A binder for elongation factor 1-beta from Methanococcales has a mixed surface to deal with. The site is mostly strand, with greasy side chains interspersed among charged and polar ones, and an acidic stretch of helix lies alongside. Covering nonpolar atoms is generally favorable, but any polar group buried with them loses its water and needs a new partner.

Target sequence: MATVIAKIKAMPTSPEINKETLKESLKELVEKFGAKCRGVIDEPLAFGLYSVFIMVEMEEQEGGMDPIEEAMNALDDVESAEVVELSLV

Starting nanobody (VHH): EVQLVESGGGVVQPGRSLRLSCAASGFTFSDYIMHWVRQAPGKGLEWIGNIWTDGFTYYNPSLKSLVTISRDDSTNTLYLQMNSLRAEDTAIYYCARNFYDRRTRRASLDSWGKGTLVTVSS

Predicted starting complex, target first:
């Protein structure tokens, strides 16, 4: 059974979305899928806008990170979420 | 064109430390996650860990306390520091380059070095 680690970039719908609340929401979502959050950070962009990067570890399974990515994109406070890097273990 | 060359292997006594190097060429080293993998005699491949482009490292939990991975993007070199070496650490040590194909959404280890042998013997 192989482990996958992904870096997922999430963008909030508005700079007014609290970054710590968004980070916790993403962590909780990841954990609901049975995956492990290995870390979460935010990076400033411009005009108060930021991006969040979350490191997700999970056992390799059908569909890979697609279900988690889709669930993140479905969150009300998330404008976009995309796997930007992936490593098998 | 892509080349990975490990060095620093040899015979070492139990309890000692050893630092392995992996010299990279033919690609933009700073853009890639890099891995260390080892293979003990008669055994399968064992993943040691990796280092991401932002410097984050992830380790095989069974080896985490014994190893440290680092990189120097200015010299295109990957490092593996191993401490408190034991006989079971005898293996060929490989560095490998991560490849994430964003079109297929799959990752692989697409380039490997030939390995460097570490023998831990009293």
């Amino acid at each position: 059974m192989a482990t996958v680690i992904a870096k997922i970039k999430a963008m909030p719908t508005s700079p007014e979305i609290n970054k710590e609340t968004l980070k916790e929401s993403l962590k909780e979502l990841v954990e609901k899928f049975g995956a492990k959050c290995r870390g979460v950070i935010d990076e400033p962009l411009a005009f108060g806008l930021y991006s969040v990067f979350i490191m997700v570890e999970m056992e390799e399974q059908e569909g890979g990170m697609d279900p988690i990515e889709e669930a993140m994109n479905a969150l009300d406070d998330v404008e976009s979420a995309e796997v930007v890097e992936l490593s098998l273990v | 064109e892509v080349q990975l060359v490990e060095s620093g292997g040899g015979v070492v006594q139990p309890g000692r430390s050893l630092r392995l190097s992996c010299a990279a060429s033919g690609f933009t080293f700073s853009d890639y996650i890099m891995h260390w993998v080892r293979q003990a005699p008669g055994k399968g491949l064992e993943w040691i860990g990796n280092i991401w482009t932002d410097g984050f490292t992830y380790y095989n939990p069974s080896l985490k306390s014994l190893v440290t991975i680092s990189r120097d993007d200015s010299t295109n070199t990957l490092y593996l520091q191993m401490n408190s070496l034991r006989a079971e650490d005898t293996a060929i040590y490989y560095c490998a380059r991560n490849f994430y194909d964003r079109r297929t959404r799959r990752a692989s280890l697409d380039s490997w070095g030939k390995g460097t042998l570490v023998t831990v013997s009293s």

Every structure and binding outcome here comes from computation, with nothing measured at the bench. Each design makes one or more swaps in the nanobody and is compared with the parent, meaning the best design so far.

## Design 1: Trp52Met + Asn98Thr

Note on Trp52Met + Asn98Thr: predicted binding goes down sharply. In the parent, Trp52 in CDR2 lies across target Ile5, Ala6, Lys7, Met55 and Glu85, while Asn98 in CDR3 hydrogen-bonds to the backbone of target Leu86. The variant cannot be placed reliably on the target, and neither swap can be blamed alone.

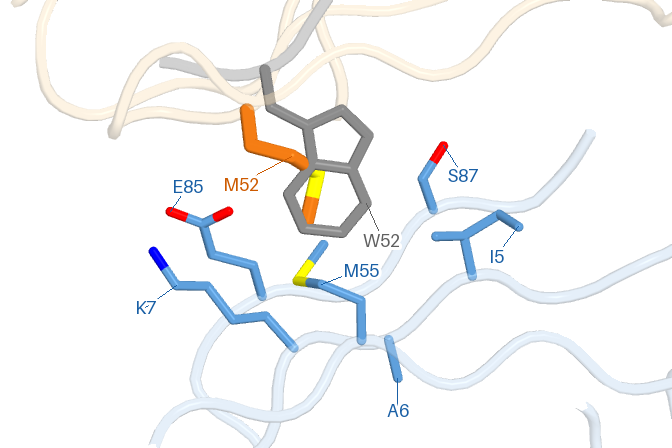
Trp52Met, with the old side chain gray, the new one orange, and target residues including Ile5, Lys7 and Glu85 blue. Here and below, any dashes link polar atoms that lie close in one sampled model; the discussion ignores those that don't recur across predictions.

## Design 2: His35Val

With His35Val, predicted binding holds steady. This CDR1 position gives up its hydrogen bond to target Ser87, and binder Ile33 comes to rest against that serine. The bond seems dispensable here, but with no gain the parent stays.

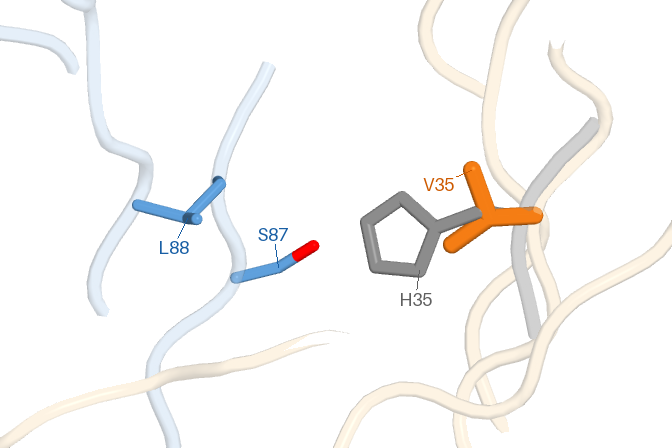
His35Val beside target Ser87 and Leu88.

## Design 3: His35Trp + Trp52Thr + Tyr100Lys

Modelled binding after His35Trp + Trp52Thr + Tyr100Lys is much weaker. The parent's Tyr100, in CDR3, lies along the target strand from Val83 to Leu86. Removing both its ring and that of Trp52 while enlarging position 35 plausibly spoils the fit, though there is no dependable structure to inspect.

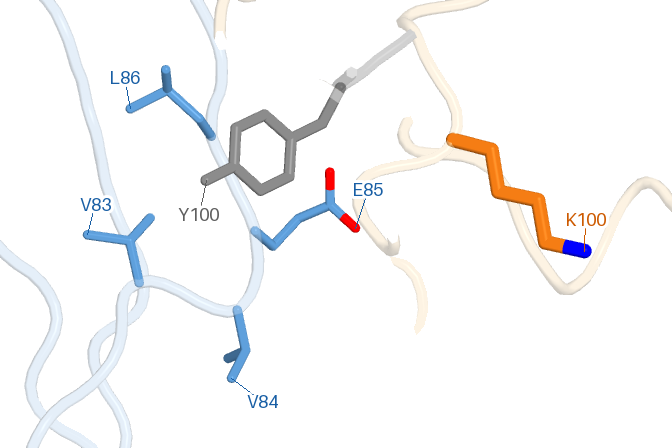
Tyr100Lys laid onto the parent's pose, with target Val83 through Leu86.

## Design 4: Tyr100Glu

When Tyr100Glu is introduced, the computed complex is far weaker, and its geometry becomes uncertain. This single swap shows that position 100 matters. Glutamate probably fails twice over, losing the ring's broad contact with the strand and bringing negative charge near target Glu85.

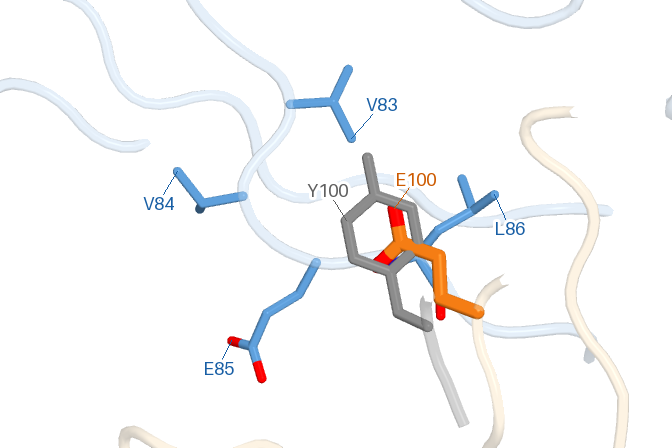
Tyr100Glu with target Val83, Val84, Glu85 and Leu86.

## Design 5: Trp52Thr + Tyr58Lys

The Trp52Thr + Tyr58Lys variant's affinity is estimated to be far below the parent's. Both original CDR2 rings cover target Ile5 and Met55, and Tyr58 also meets target Arg38. No clear binding mode emerges. Lost nonpolar cover or repulsion between lysine and arginine could be responsible.

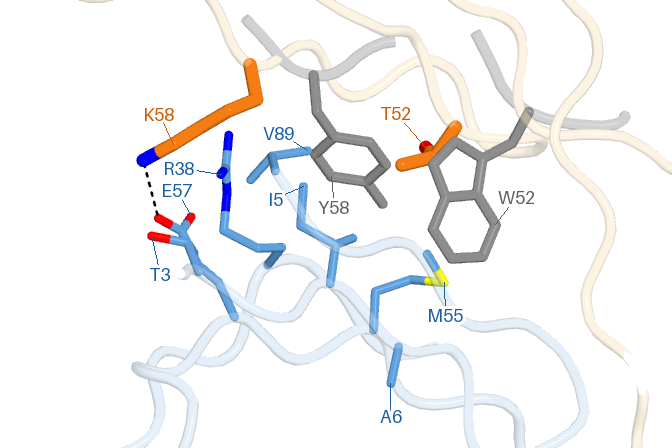
Trp52Thr + Tyr58Lys near target Ile5, Arg38, Met55 and Glu57.

## Design 6: Asn98Asp + Tyr100Asn + Arg102Tyr

Note on Asn98Asp + Tyr100Asn + Arg102Tyr: expected binding falls steeply. These CDR3 residues supply the parent's bond to the target Leu86 backbone, its ring on that strand, and its salt bridge to target Glu82. The variant finds no settled position, and the three effects cannot be separated.

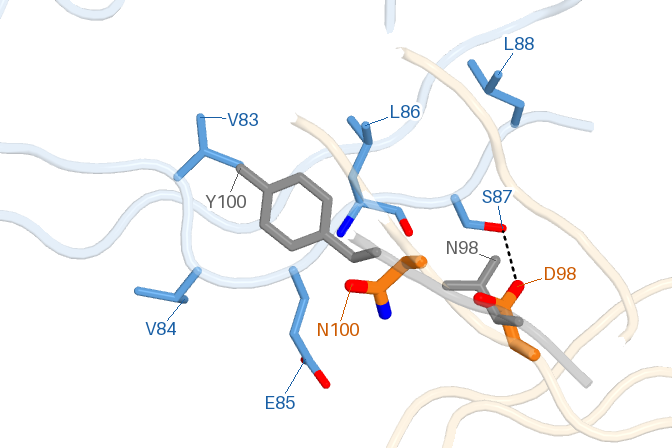
Asn98Asp + Tyr100Asn along target Val83 through Leu88.

## Design 7: Arg102Lys

With Arg102Lys, modelled binding is essentially unchanged. Arginine pairs with target Glu82 and leans on target Val84, whereas lysine only grazes them. A close salt bridge thus appears optional, at least while the positive charge remains. The starting nanobody is still the parent.

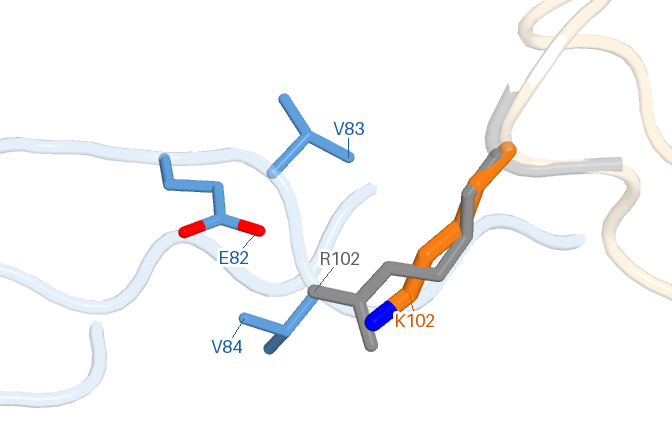
Arg102Lys beside target Glu82, Val83 and Val84.

## Design 8: Trp52Met + Tyr100Trp + Arg105Tyr

Predicted binding after Trp52Met + Tyr100Trp + Arg105Tyr is stronger, and this design becomes the parent. Trp100 covers the same target strand with a larger ring. In CDR3, Tyr105 replaces arginine's salt bridges to target Asp66 and Glu69 with hydrogen bonds, and adds packing against target Gly64, Met65 and Val83. Met52 trades tryptophan's wide footprint for contact with target Ser87, while binder Thr53 gains a hydrogen bond to target Glu85.

Extra aromatic packing may explain the gain, but no swap is isolated. Since Met52 is acceptable here, the loss in design 1 may reflect Asn98Thr or the different surroundings.

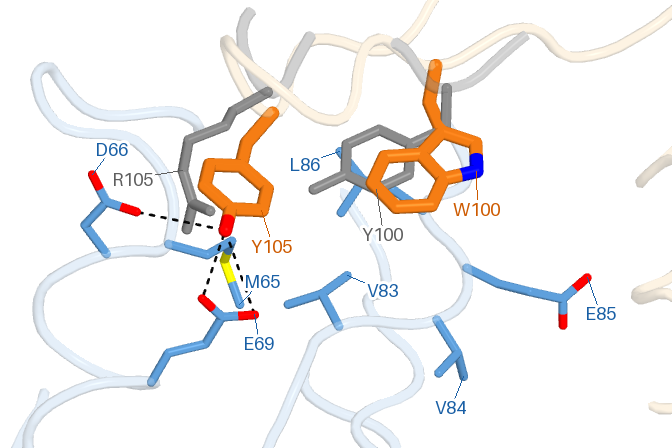
Tyr100Trp + Arg105Tyr, with the old binder laid onto the new pose, near target Met65, Asp66, Glu69 and Val83 through Leu86.

## Design 9: Asn50Leu

When Asn50Leu is introduced, the modelled complex is tighter, and the swap is carried forward. This CDR2 position exchanges a hydrogen bond to target Ser87 for nonpolar contact with target Ile5. Binder Met52 now reaches target Ile5 and Ala6, and binder Ile33 shifts from target Ser87 to Leu86. The hydrophobic cluster apparently outweighs the lost hydrogen bonds, including that from binder Tyr105 to target Glu69.

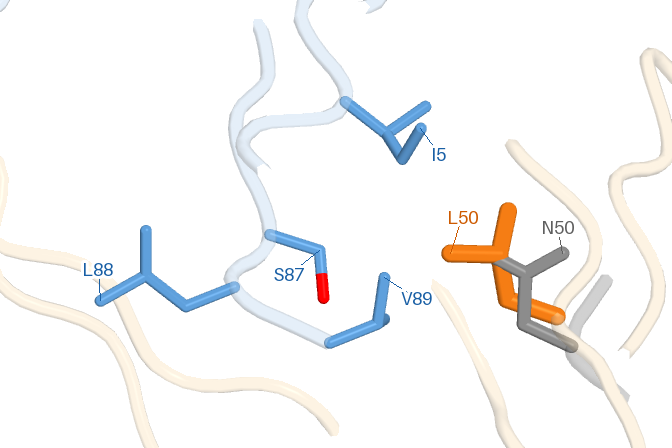
Asn50Leu among target Ile5, Ser87, Leu88 and Val89.

## Design 10: Ile33Lys + Asp54Gln + Trp100Phe

The Ile33Lys + Asp54Gln + Trp100Phe variant's estimated affinity is much lower than the parent's. Ile33 in CDR1 normally sits against target Glu85 and Leu86, and Asp54 in CDR2 forms a salt bridge with target Lys7. The swaps charge a packing position, neutralize the aspartate and shrink the ring at 100. Without a trustworthy structure, any of them could contribute.

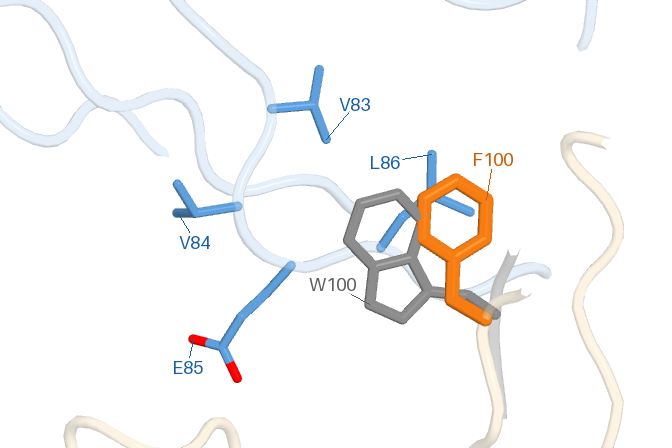
Trp100Phe laid onto the parent's pose, beside target Val83 through Leu86.

## Design 11: Ile33Ala + Asn98His

Note on Ile33Ala + Asn98His: computed binding drops a long way, and the docking is unresolved. Alanine may be too short to replace isoleucine against target Glu85 and Leu86. Histidine may also miss the geometry that lets asparagine hydrogen-bond to target Ser87 and the Leu86 backbone.

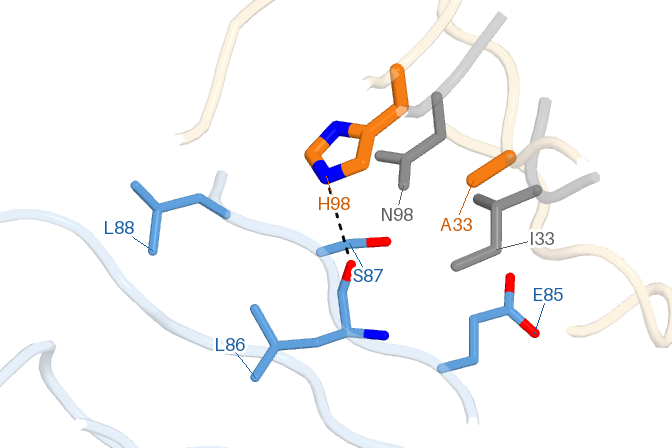
Ile33Ala + Asn98His near target Glu85 through Leu88.

## Design 12: Ser108Ile

With Ser108Ile, expected binding stays level, so the parent is retained. Neither side chain at this CDR3 position keeps contact with the target, which suggests that the added nonpolar surface has nothing to cover. Binder Arg102 loses a hydrogen bond to the target Val83 backbone at no evident cost.

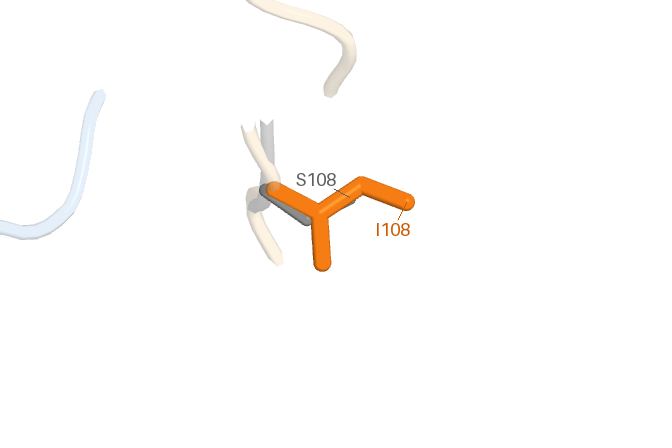
Ser108Ile, with no target residue close enough to be drawn.

## Design 13: Met52Arg + Ala107Gln

Binding after Met52Arg + Ala107Gln is predicted to be far weaker. The parent's Met52 nestles among target Ile5, Ala6, Lys7 and Glu85, and its Ala107 in CDR3 fits against target Ser87 and Leu88. Arginine could repel that lysine and glutamine could crowd the strand, but the variant's placement is too uncertain to tell.

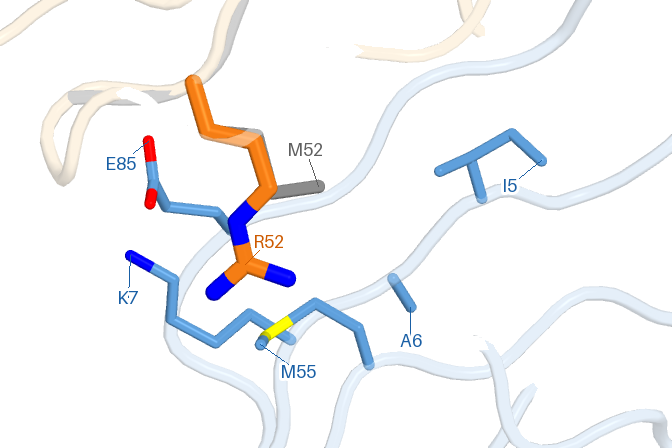
Met52Arg laid onto the parent's pose, with target Ile5, Ala6, Lys7, Met55 and Glu85.

## Design 14: Asp54Gly + Phe99Thr

When Asp54Gly + Phe99Thr is introduced, the predicted complex is tighter, giving a new parent. Asp54 pairs with target Lys7 but also sits near the like charge of target Glu85. Glycine removes both interactions, and binder Thr53 picks up hydrogen bonds to target Lys7. Relieving repulsion while giving the lysine another partner is a plausible explanation. Position 99 in CDR3 has no lasting target contact before or after, though it could contribute through loop shape.

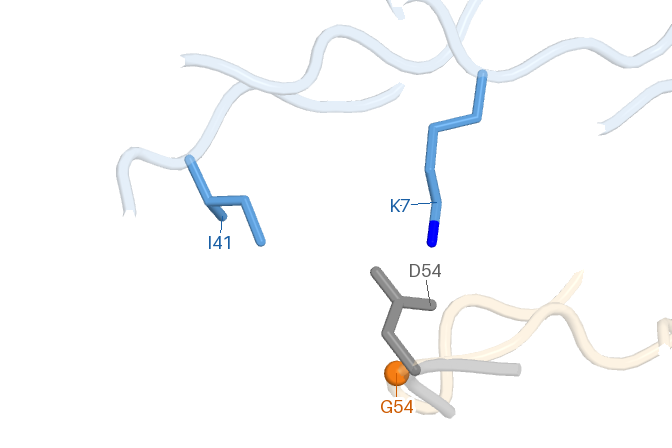
Asp54Gly near target Lys7 and Ile41.

## Design 15: Ile33Pro

The Ile33Pro variant's affinity is estimated to be far lower than the parent's. Proline still touches target Glu85 but lets go of Leu86. Binder His35 also loses its bond to target Ser87, and binder Arg102 its salt bridge to target Glu82. Those polar contacts seemed expendable earlier, so lost packing or proline's constraint on the backbone is the likelier cause.

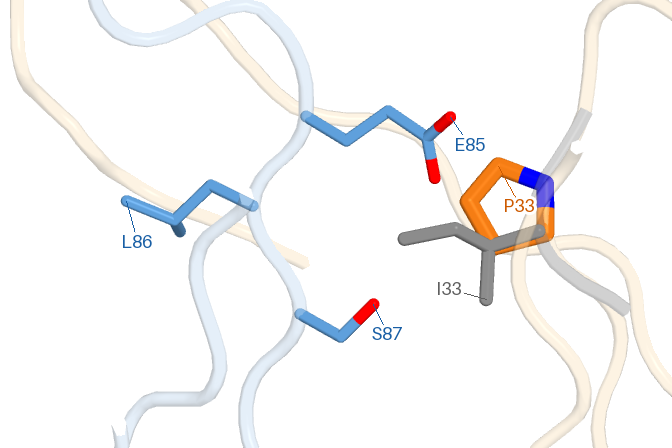
Ile33Pro beside target Glu85, Leu86 and Ser87.

## Design 16: Phe56His + Asn98Arg

Note on Phe56His + Asn98Arg: modelled binding goes down heavily, with no convincing arrangement of the complex. The parent's Phe56, in CDR2, rests on target Arg38 and Met55, where histidine would be more polar. Arginine is probably too long to copy asparagine's bonds to target Leu86 and Ser87. Either swap could be at fault.

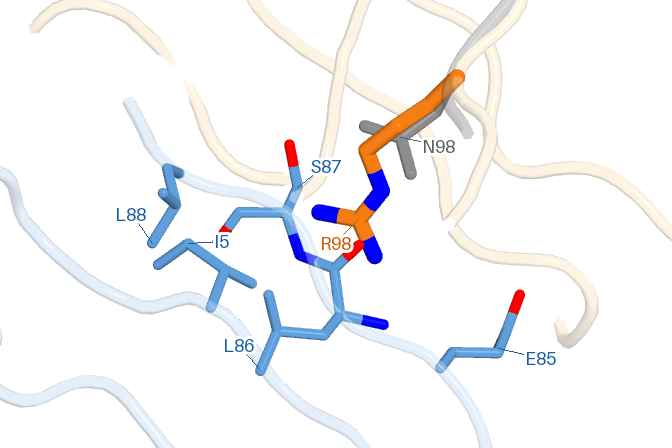
Asn98Arg laid onto the parent's pose, near target Ile5 and Glu85 through Leu88.

## Design 17: Trp100Phe

With Trp100Phe, predicted binding weakens. Phenylalanine keeps contact with target Val83, Glu85 and Leu86 but no longer reaches Val84. Binder Tyr105 and Ala107 gain some packing along this strand, apparently too little to make up for the smaller ring. The parent keeps tryptophan.

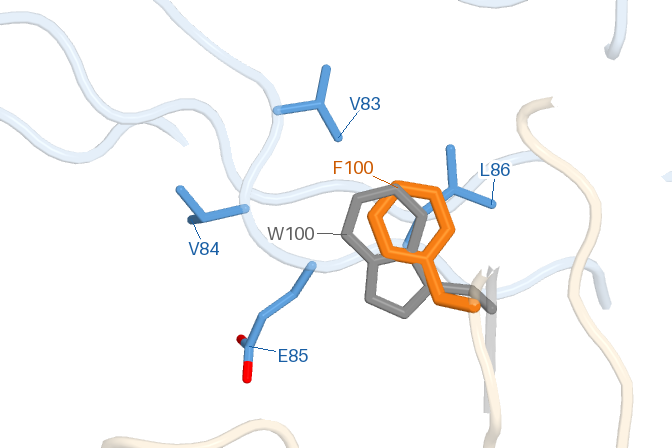
Trp100Phe with target Val83, Val84, Glu85 and Leu86.

## Design 18: Leu50Asn + Trp100Phe

Computed binding after Leu50Asn + Trp100Phe is much weaker. Phe100 again misses target Val84. Asn50 recovers its bond to target Ser87 but leaves target Ile5, and binder Met52 slips off target Ala6 and Lys7. The drop exceeds that for Trp100Phe alone, supporting a separate contribution from leucine at 50.

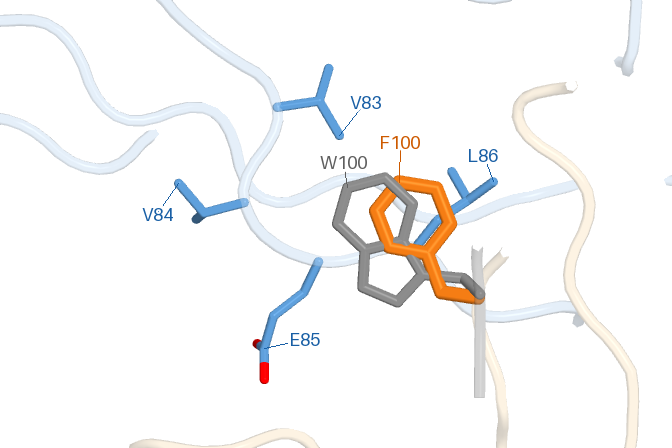
The Trp100Phe swap of this pair, along target Val83 through Leu86.

## What the target asks of a binder

The best overall is design 14, which carries Asn50Leu + Trp52Met + Asp54Gly + Phe99Thr + Tyr100Trp + Arg105Tyr. It is predicted to bind far better than the starting nanobody, and its interface is modelled with confidence.

Final sequence: EVQLVESGGGVVQPGRSLRLSCAASGFTFSDYIMHWVRQAPGKGLEWIGLIMTGGFTYYNPSLKSLVTISRDDSTNTLYLQMNSLRAEDTAIYYCARNTWDRRTYRASLDSWGKGTLVTVSS

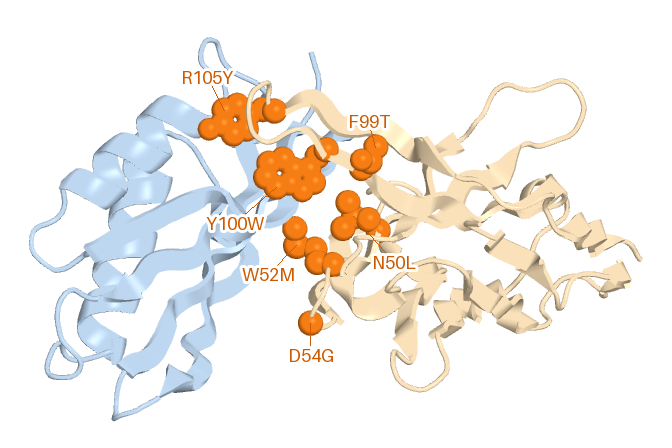
The whole final complex, with the target pale blue, the binder pale orange, and side chains that differ from the start as orange spheres.

The predictions favor broad nonpolar cover of the target strands. The clearest evidence is for a large aromatic at binder position 100, where tryptophan spans target Val83 to Leu86, for leucine at 50 against target Ile5, and for isoleucine at 33 against target Glu85 and Leu86. Binder Met52, Phe56 and Tyr58 extend the cover around target Ile5, Arg38 and Met55, Tyr105 meets the helix at target Met65 and Asp66, and small Ala107 fits beside target Ser87 and Leu88. Those five positions are only ever changed in combination, so their individual worth is less certain.

Among polar groups, the favored design uses compact, neutral ones: binder Asn98 for target Ser87 and the Leu86 backbone, and binder Thr53 for target Lys7 and Glu85, with glycine in place of an acid at 54. Every design that replaces Asn98 fares much worse, though always alongside other swaps. Binder positions 35, 102 and 108 tolerate valine, lysine and isoleucine respectively, without benefit.

The predictions argue against an acid or a smaller ring at binder position 100, proline at 33, and a return to asparagine at 50. More tentatively, they disfavor putting charged side chains at 33, 52 or 58, where this target appears to prefer packing.